# Designing a minibinder for a Hymenobacter STAS/SEC14 domain-containing protein

Target, a STAS/SEC14 domain-containing protein from Hymenobacter: MASPEITDFLSLTHRPDLGVLVARWQRQPLPDELHQGYWQILEVALAQQCRFWLIDARRRDNANQQNTPWMMETFFPAVGAQLGHSVYVAFLFAPAHLTEIEADTSVPPLTYFDGRPYHVQRFTDEHHAMEWLAACQQAKQVG

Starting binder: NKKSRSERRKDDLIREVRILLRRVKNNGGGPAFKIPDESEEELRSLTKDELYLLLIELRVYLYRN

Predicted starting complex, target first:
């Protein structure tokens, strides 16, 4: 199986010791790069069968959410269809960007994900994000 | 004028998809999902998002079969 293309805008590291796929945006991506990056996350997640993702967006220039429709209408449904089991995604934002997201009425609330095979939480602290992902892993193992 | 990074990326996607489509057709069975003809013209008509998703679907199919 071919490895995903290495890019200068997104770093992908599978941490099998933590059971987490770590995706770190290195800079503000162009619109085409953003789509490519998310597809590459899914490629690696499928190859590693990893359903617990940390997506670090702290280095992006702003909380520009113009890609929210694409994420909700195209990307996340594809994730659900291809992985076949629930996926848990912790987004890590700079504090100012999270404030912008929470104030933006065009961004769905987190309750949007209730009942879907993809679950999202937002954080400003990486330790809290990793604790949430670990808790999700433990719940899946018990249930 | 030379190709943009985006155009080169689409070229790469089409090339990889065509390789996988040939493997699927040689495999004897077939996936449940609809696959396009492997012609350059047919694949060029797809968007990059469509090509990425198709690539992923083909890889999953070949890995499992």
């Amino acid at each position: 199986m071919a490895s995903p293309e290495i890019t200068d805008f997104l770093s992908l590291t599978h941490r099998p010791d933590l059971g987490v796929l770590v995706a770190r945006w290195q800079r503000q991506p162009l619109p085409d790069e953003l789509h490519q990056g998310y597809w590459q996350i899914l490629e690696v997640a499928l190859a590693q069968q990893c359903r617990f993702w940390l997506i670090d967006a702290r280095r992006r220039d702003n909380a520009n959410q113009q890609n929210t429709p694409w994420m909700m209408e195209t990307f996340f449904p594809a994730v659900g269809a291809q992985l076949g089991h629930s996926v848990y995604v912790a987004f890590l934002f700079a504090p100012a960007h999270l404030t912008e997201i929470e104030a933006d009425t065009s961004v769905p609330p987190l309750t949007y994900f209730d009942g879907r095979p993809y679950h999202v939480q937002r954080f400003t602290d990486e330790h809290h994000a990793m604790e949430w992902l670990a808790a999700c892993q433990q719940a899946k193992q018990v249930g | 004028n030379k190709k943009s990074r985006s155009e080169r990326r689409k070229d790469d996607l089409i090339r990889e998809v065509r390789i996988l489509l040939r493997r699927v057709k040689n495999n004897g069975g077939g996936p449940a999902f609809k696959i396009p003809d492997e012609s350059e013209e047919e694949l060029r008509s797809l968007t990059k998002d469509e090509l990425y998703l198709l690539l992923i679907e083909l890889r999953v199919y070949l890995y499992r079969n």

All structures and binding effects described here are computed predictions, and none has been measured.

## 1. V60N

The template, meaning the best design so far, is initially the starting binder. Its Val60, in helix 3, rests against the target's Leu46. What is the predicted verdict on V60N?

Neutral, so the template stays. Asn60 only grazes the target's Leu46 and Gln82, suggesting that valine's hydrophobic contact contributes little.

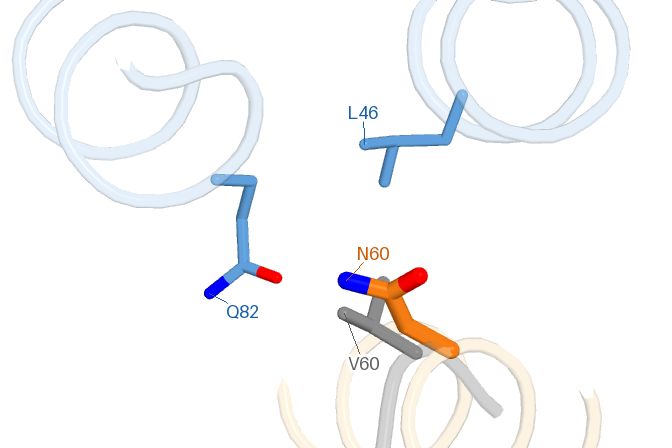
V60N near the target's Leu46 and Gln82, with the old side chain gray, the new one orange and target residues blue. Throughout, dashed lines are the polar contacts of just the one model drawn; a bond that most other predictions lack is treated as absent in the text.

## 2. R9E, K48W and Y52I

The binder's Arg9 and Lys48 form salt bridges with the target's Asp32. Arg9 also hydrogen-bonds to target Gln36, and Tyr52 lies against target Gln36 and Trp39. Do R9E, K48W and Y52I tighten or loosen the modelled complex?

They loosen it greatly, and no reliable binding arrangement emerges. Losing two positive charges and an aromatic ring together may be too much, though no single replacement can be blamed.

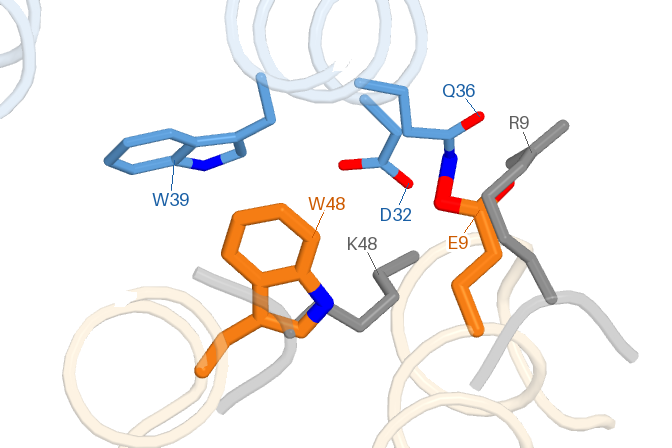
R9E and K48W with the target's Asp32, Gln36 and Trp39.

## 3. Y52F and L55F

Assume Y52F and L55F are introduced, where the binder's Tyr52 meets target Gln36 and Trp39, and its Leu55 brushes target Glu43. Is binding predicted to drop?

Yes, and the variant is set aside. Both phenylalanines keep their predecessors' contacts, so these do not explain the loss.

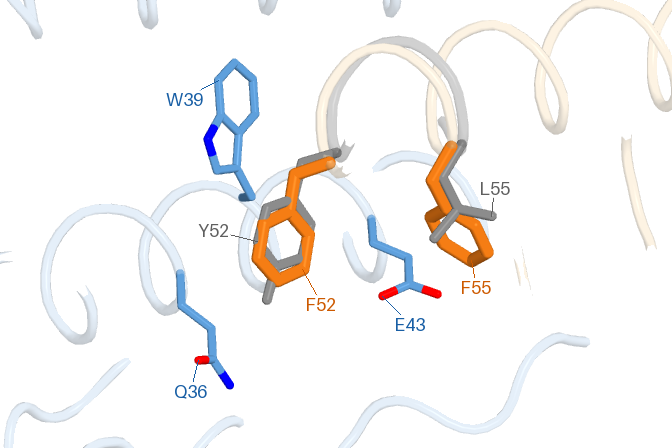
Y52F and L55F with the target's Gln36, Trp39 and Glu43.

## 4. D49I

The binder's Asp49 hydrogen-bonds to the target's His35, Trp39 and Trp70, and nestles against both tryptophans. True or false: D49I weakens predicted binding?

True, and severely: the binder can no longer be placed with confidence. A carboxylate can accept hydrogen bonds from the ring NH groups of histidine and tryptophan. Isoleucine cannot, which probably leaves those donors without a partner.

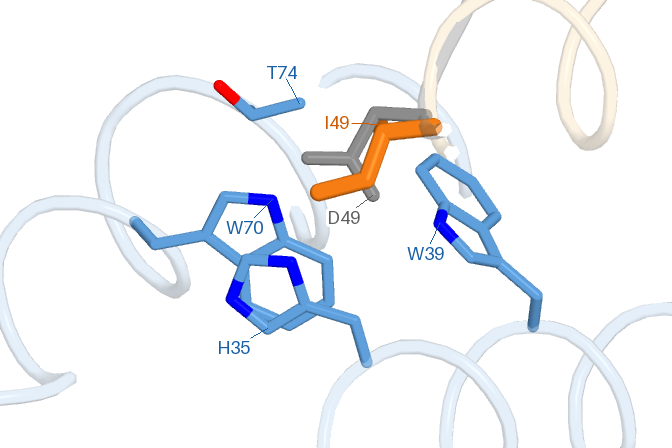
D49I laid onto the template's pose, with the target's His35, Trp39, Trp70 and Thr74.

## 5. R9D

The binder's Arg9, in helix 1, pairs with target Asp32 and hydrogen-bonds to target Gln36. What is the predicted verdict on reversing its charge with R9D?

Neutral, and the template is unchanged. Asp9 sits near the like charge of target Asp32 at no clear cost. Arg9 thus appears dispensable, perhaps because the binder's Lys48 also pairs with that aspartate.

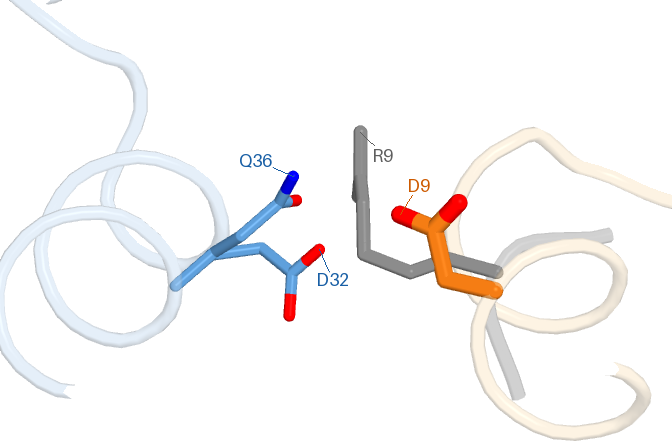
R9D with the target's Asp32 and Gln36.

## 6. N26E

The binder's Asn26, in helix 1, has no lasting contact with the target. Does N26E tighten or loosen the modelled complex?

Neither, so it is not kept. Glu26 also finds no steady partner, and its charge is probably too distant to matter.

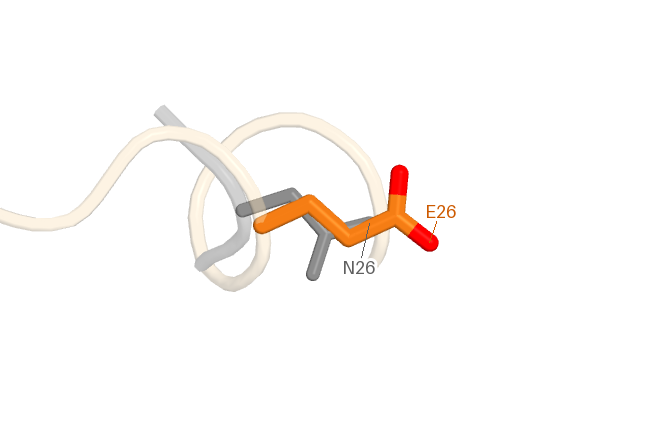
N26E, with no target residue close enough to be drawn.

## 7. L55R

Assume L55R is introduced in helix 3, where the binder's Leu55 only brushes the target's Glu43. Is binding predicted to drop?

No, it is predicted to rise, and this variant becomes the template. Arg55 forms a salt bridge with target Glu43. A long, positive side chain likely suits this acidic neighborhood better than leucine, which offers a carboxylate little.

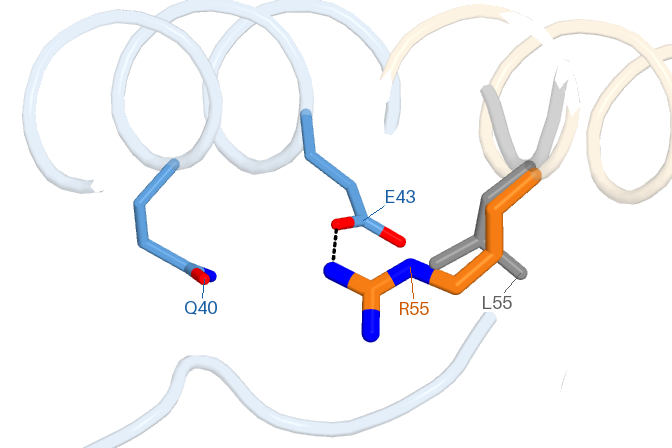
L55R with the target's Gln40 and Glu43.

## 8. D49V

The binder's Asp49 still hydrogen-bonds to target His35, Trp39 and Trp70. True or false: D49V makes it a weaker binder in the model?

True, much weaker. Val49 lies against target Trp39 and Thr74, and the binder's Tyr63 gains contact with target Ala47, but the hydrogen bonds are gone. As with isoleucine, hydrophobic contact seems a poor substitute for them.

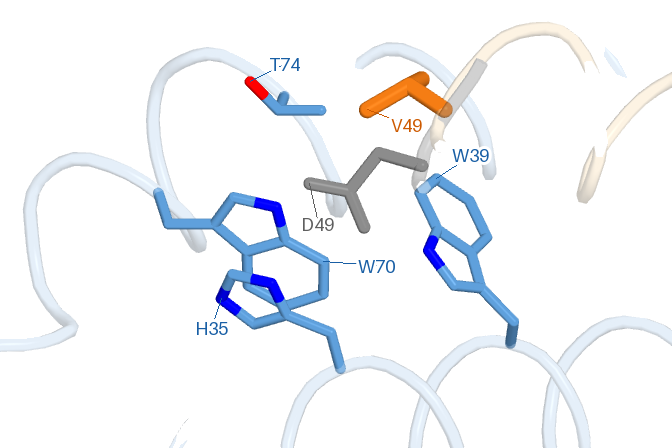
D49V with the target's His35, Trp39, Trp70 and Thr74.

## 9. K48R, R55A and I56Y

The binder's Lys48 and Arg55 pair with target Asp32 and Glu43 respectively, while its Ile56 sits against target Leu42 and Glu43. What is the predicted verdict on K48R, R55A and I56Y?

Highly detrimental, with no dependable model of the complex. Alanine cannot keep Arg55's salt bridge, and tyrosine may be too bulky for position 56, but their effects cannot be separated from each other or from K48R.

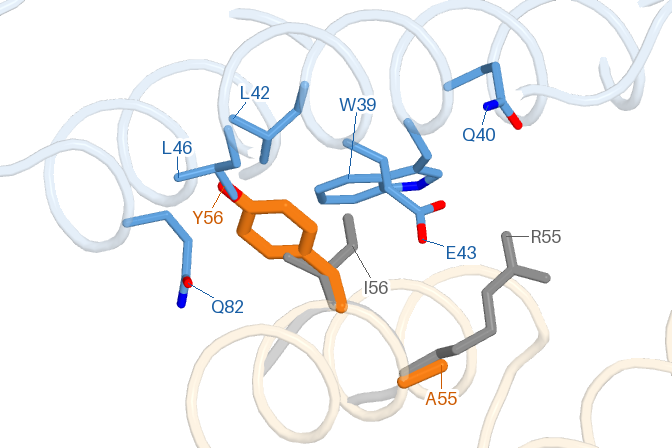
I56Y and R55A laid onto the template's pose, with target residues including Trp39, Leu42, Glu43 and Leu46.

## 10. K48Y and R59E

The binder's Lys48 pairs with target Asp32, and its Arg59 pairs with target Glu43 while touching target Met1. Do K48Y and R59E tighten or loosen the modelled complex?

They loosen it. Tyr48 leans on target Gln36, and Glu59 keeps the Met1 contact but brings a negative charge near Glu43. The binder's Arg9 switches from target Glu5 to Asp32, and its Tyr52 leaves target Gln36 to hydrogen-bond with Glu43. These shifts apparently cannot offset two lost salt bridges and the likely repulsion.

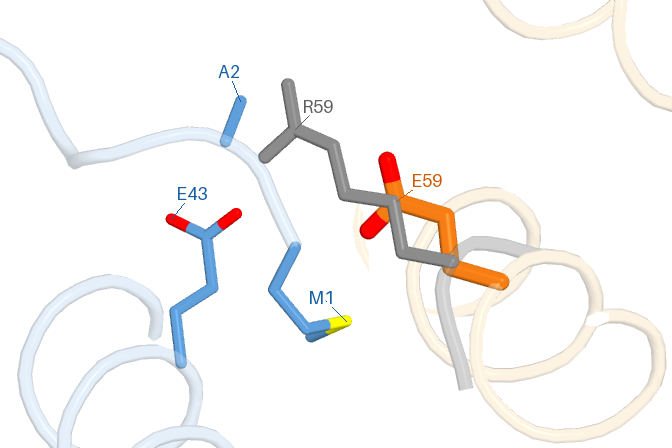
R59E with the target's Met1, Ala2 and Glu43.

## 11. R5W and E57K

Assume R5W and E57K are introduced, where the binder's Arg5 pairs with target Glu33 and its Glu57 grazes target Gln82. Is binding predicted to drop?

No, it is predicted to stay level, and the template stands. Trp5 skims target Asp32, while Lys57 settles against target Gln82. Either both effects are small or the added contact balances the lost salt bridge.

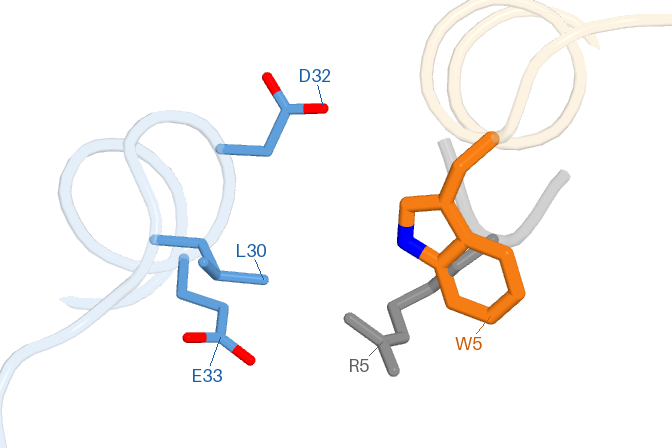
R5W with the target's Leu30, Asp32 and Glu33.

## 12. R59Y and V60Y

The binder's Arg59 touches target Met1 and pairs with target Glu43, while its Val60 lightly meets target Leu46 and Gln82. True or false: R59Y and V60Y weaken predicted binding?

True. Tyr59 just reaches target Ala2, and Tyr60 makes no consistent contact. The missing salt bridge is a plausible cause, although the ring at position 60 may also contribute.

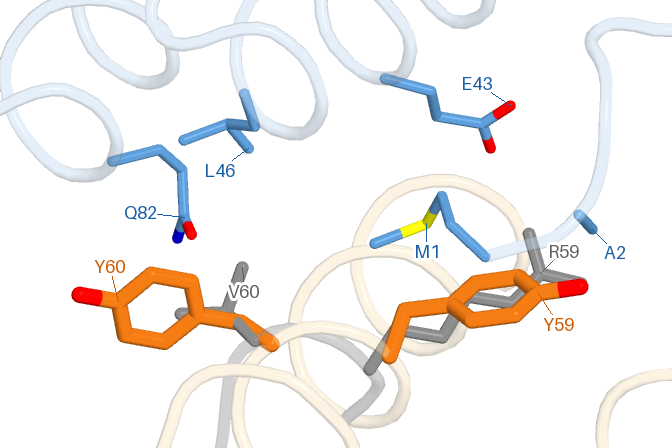
R59Y and V60Y with the target's Met1, Ala2, Glu43, Leu46 and Gln82.

## 13. D49N, L53Q and I56L

The binder's Asp49 bonds to target His35, Trp39 and Trp70. Its Leu53 contacts target Trp39, Ala78 and Gln82, and its Ile56 contacts target Leu42 and Glu43. What is the predicted verdict on D49N, L53Q and I56L?

Very detrimental, leaving the binder's placement uncertain. Asparagine is a poorer hydrogen-bond acceptor than aspartate, and glutamine puts a polar group against a largely hydrophobic patch. Either could matter, as could the change of shape at position 56.

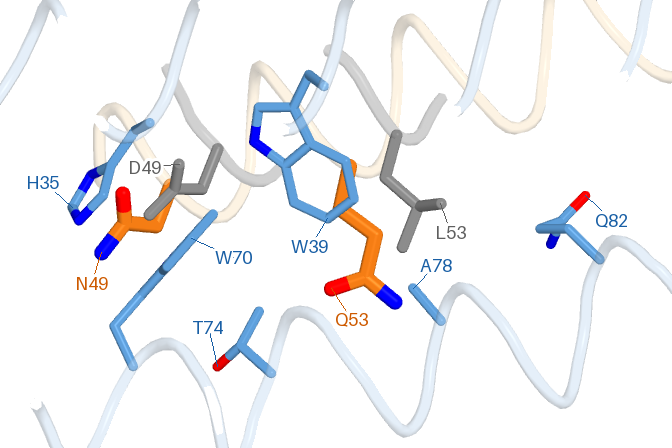
D49N and L53Q with target residues including His35, Trp39, Trp70, Ala78 and Gln82.

## 14. E57Q and Y63L

The binder's Glu57 grazes target Gln82, and its Tyr63 rests on target Met1. Do E57Q and Y63L tighten or loosen the modelled complex?

They tighten it, and both enter the template. Gln57 fits against target Gln82, and Leu63 against target Ala47. A neutral amide may suit the glutamine, and leucine the small hydrophobic alanine, but the gain belongs to the pair.

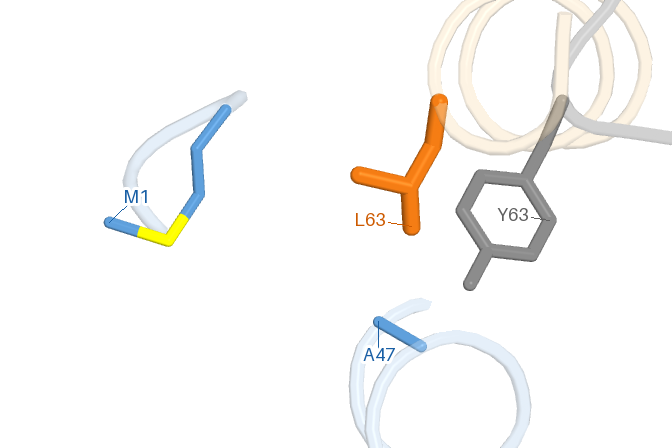
Y63L with the target's Met1 and Ala47.

## 15. S6N, R9K and R59L

The binder's Ser6 skims target Asp32, while its Arg9 and Arg59 pair with target Glu5 and Glu43 respectively. Assuming S6N, R9K and R59L are introduced, is binding predicted to drop?

Yes. Asn6 contacts target Asp32, Lys9 brushes target Asp32 and Gln36, and Leu59 touches target Glu43 without a salt bridge. The binder's Arg55, lately paired with target Glu5, returns to Glu43. Its Leu53 gains contact with target Ala78, but its Arg64 loses a hydrogen bond to target Leu46's backbone. Since Arg9 proved replaceable earlier, losing Arg59 is the likelier cause.

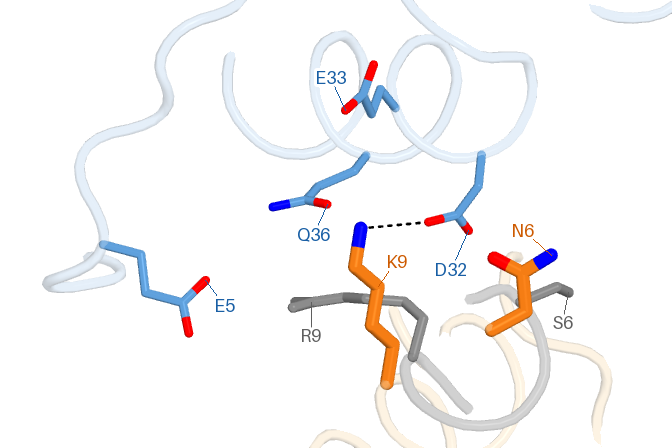
R9K and S6N with the target's Glu5, Asp32, Glu33 and Gln36.

## 16. R9I, N27K and I56A

The binder's Arg9 pairs with target Glu5, its Asn27 has no steady partner, and its Ile56 contacts target Trp39, Leu42 and Glu43. True or false: R9I, N27K and I56A weaken predicted binding?

False, predicted binding strengthens, and the template takes all three. Ile9 lies against target Asp32, Lys27 stays unengaged, and Ala56 touches target Glu43. Elsewhere, the binder's Arg5 gains a salt bridge to Asp32, Gln57 a hydrogen bond to target Gln82, and Arg59 closer packing with Glu43, while Leu63 leaves target Ala47. The small alanine may let helix 3 settle better, though no replacement is tested alone.

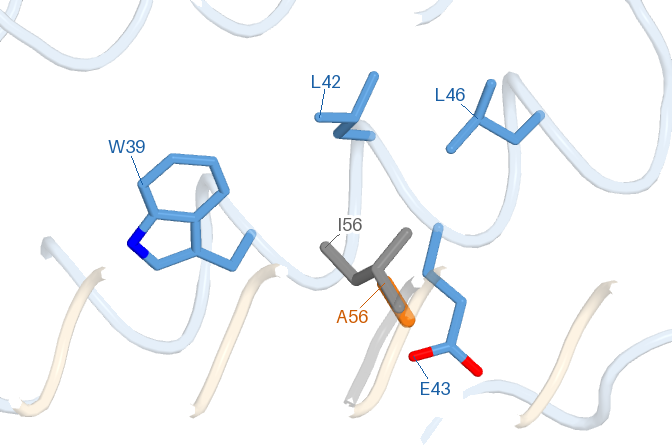
I56A with the target's Trp39, Leu42, Glu43 and Leu46.

## 17. S6A, I9Q and Q57L

The binder's Ser6 grazes target Asp32, its Ile9 rests on that same residue, and its Gln57 hydrogen-bonds to target Gln82. What is the predicted verdict on S6A, I9Q and Q57L?

Detrimental. Ala6 and Gln9 keep the old contacts, while Leu57 still touches target Gln82 but cannot hydrogen-bond to it. That bond is the visible loss and may explain the result, although the other replacements cannot be excluded.

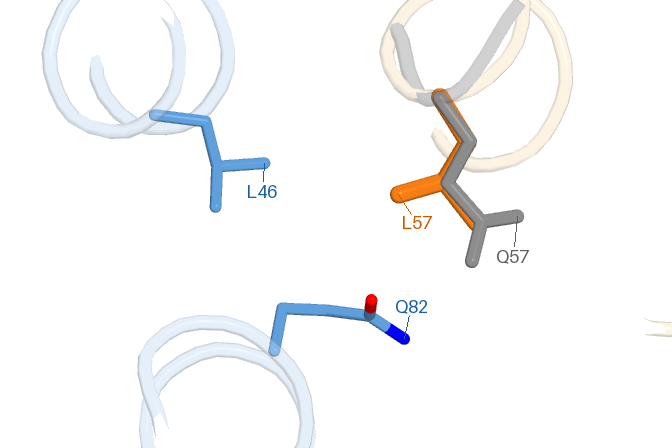
Q57L with the target's Leu46 and Gln82.

## 18. R64K

The binder's Arg64 hydrogen-bonds to the backbone of target Leu46 and Ala47. Does R64K tighten or loosen the modelled complex?

Neither, so arginine stays. Lys64 keeps the bond to Leu46 and packs against Ala47, while the binder's Leu63 loses touch with target Met1 and Ala2. Either long, positive side chain seems able to serve the carbonyls at this end of the target's helix.

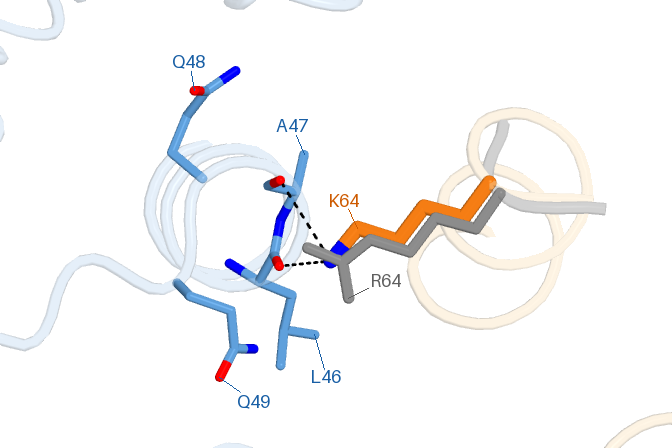
R64K with the target's Leu46, Ala47, Gln48 and Gln49.

## What does this target want from a binder?

The best design is variant 16, which carries R9I, N27K, L55R, I56A, E57Q and Y63L. It is predicted to bind far better than the starting binder, with a confidently modelled interface.

Final binder: NKKSRSERIKDDLIREVRILLRRVKNKGGGPAFKIPDESEEELRSLTKDELYLLRAQLRVYLLRN

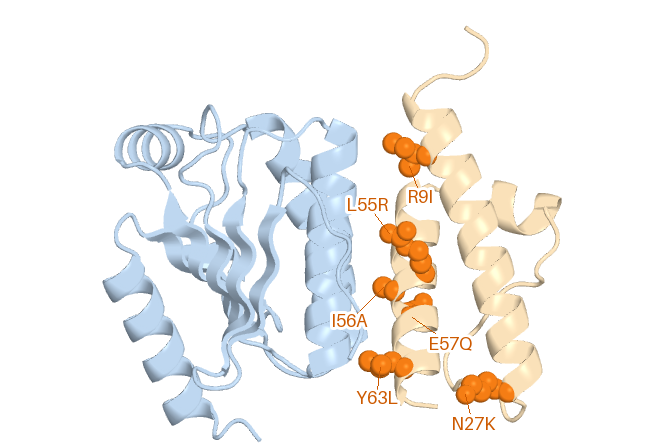
The final complex, with the target pale blue, the binder pale orange and side chains that differ from the start as orange spheres.

The predictions favor an interface carried mainly by the binder's helix 3. The clearest requirement is Asp49, which accepts hydrogen bonds from target His35, Trp39 and Trp70. Nearby, the binder's aromatic Tyr52 and hydrophobic Leu53 cover target Trp39, although neither is tested alone.

They also favor positive side chains facing the target's acidic residues. The binder's Arg55 is the only replacement shown to help by itself, and it ends up paired with target Glu5. Its Arg59 reaches target Glu5 and Glu43, and its Lys48 and Arg5 reach target Asp32. With support only from combined replacements, the models favor a small residue at binder position 56, glutamine at 57 facing target Gln82, leucine at 63 and isoleucine at 9.

Binder positions 9, 26, 60 and 64 each tolerate the single replacement tried there. The predictions argue most strongly against a hydrophobic residue at position 49. More tentatively, they argue against giving up Lys48 or Arg59, adding bulk at position 56, or losing the hydrogen bond from Gln57.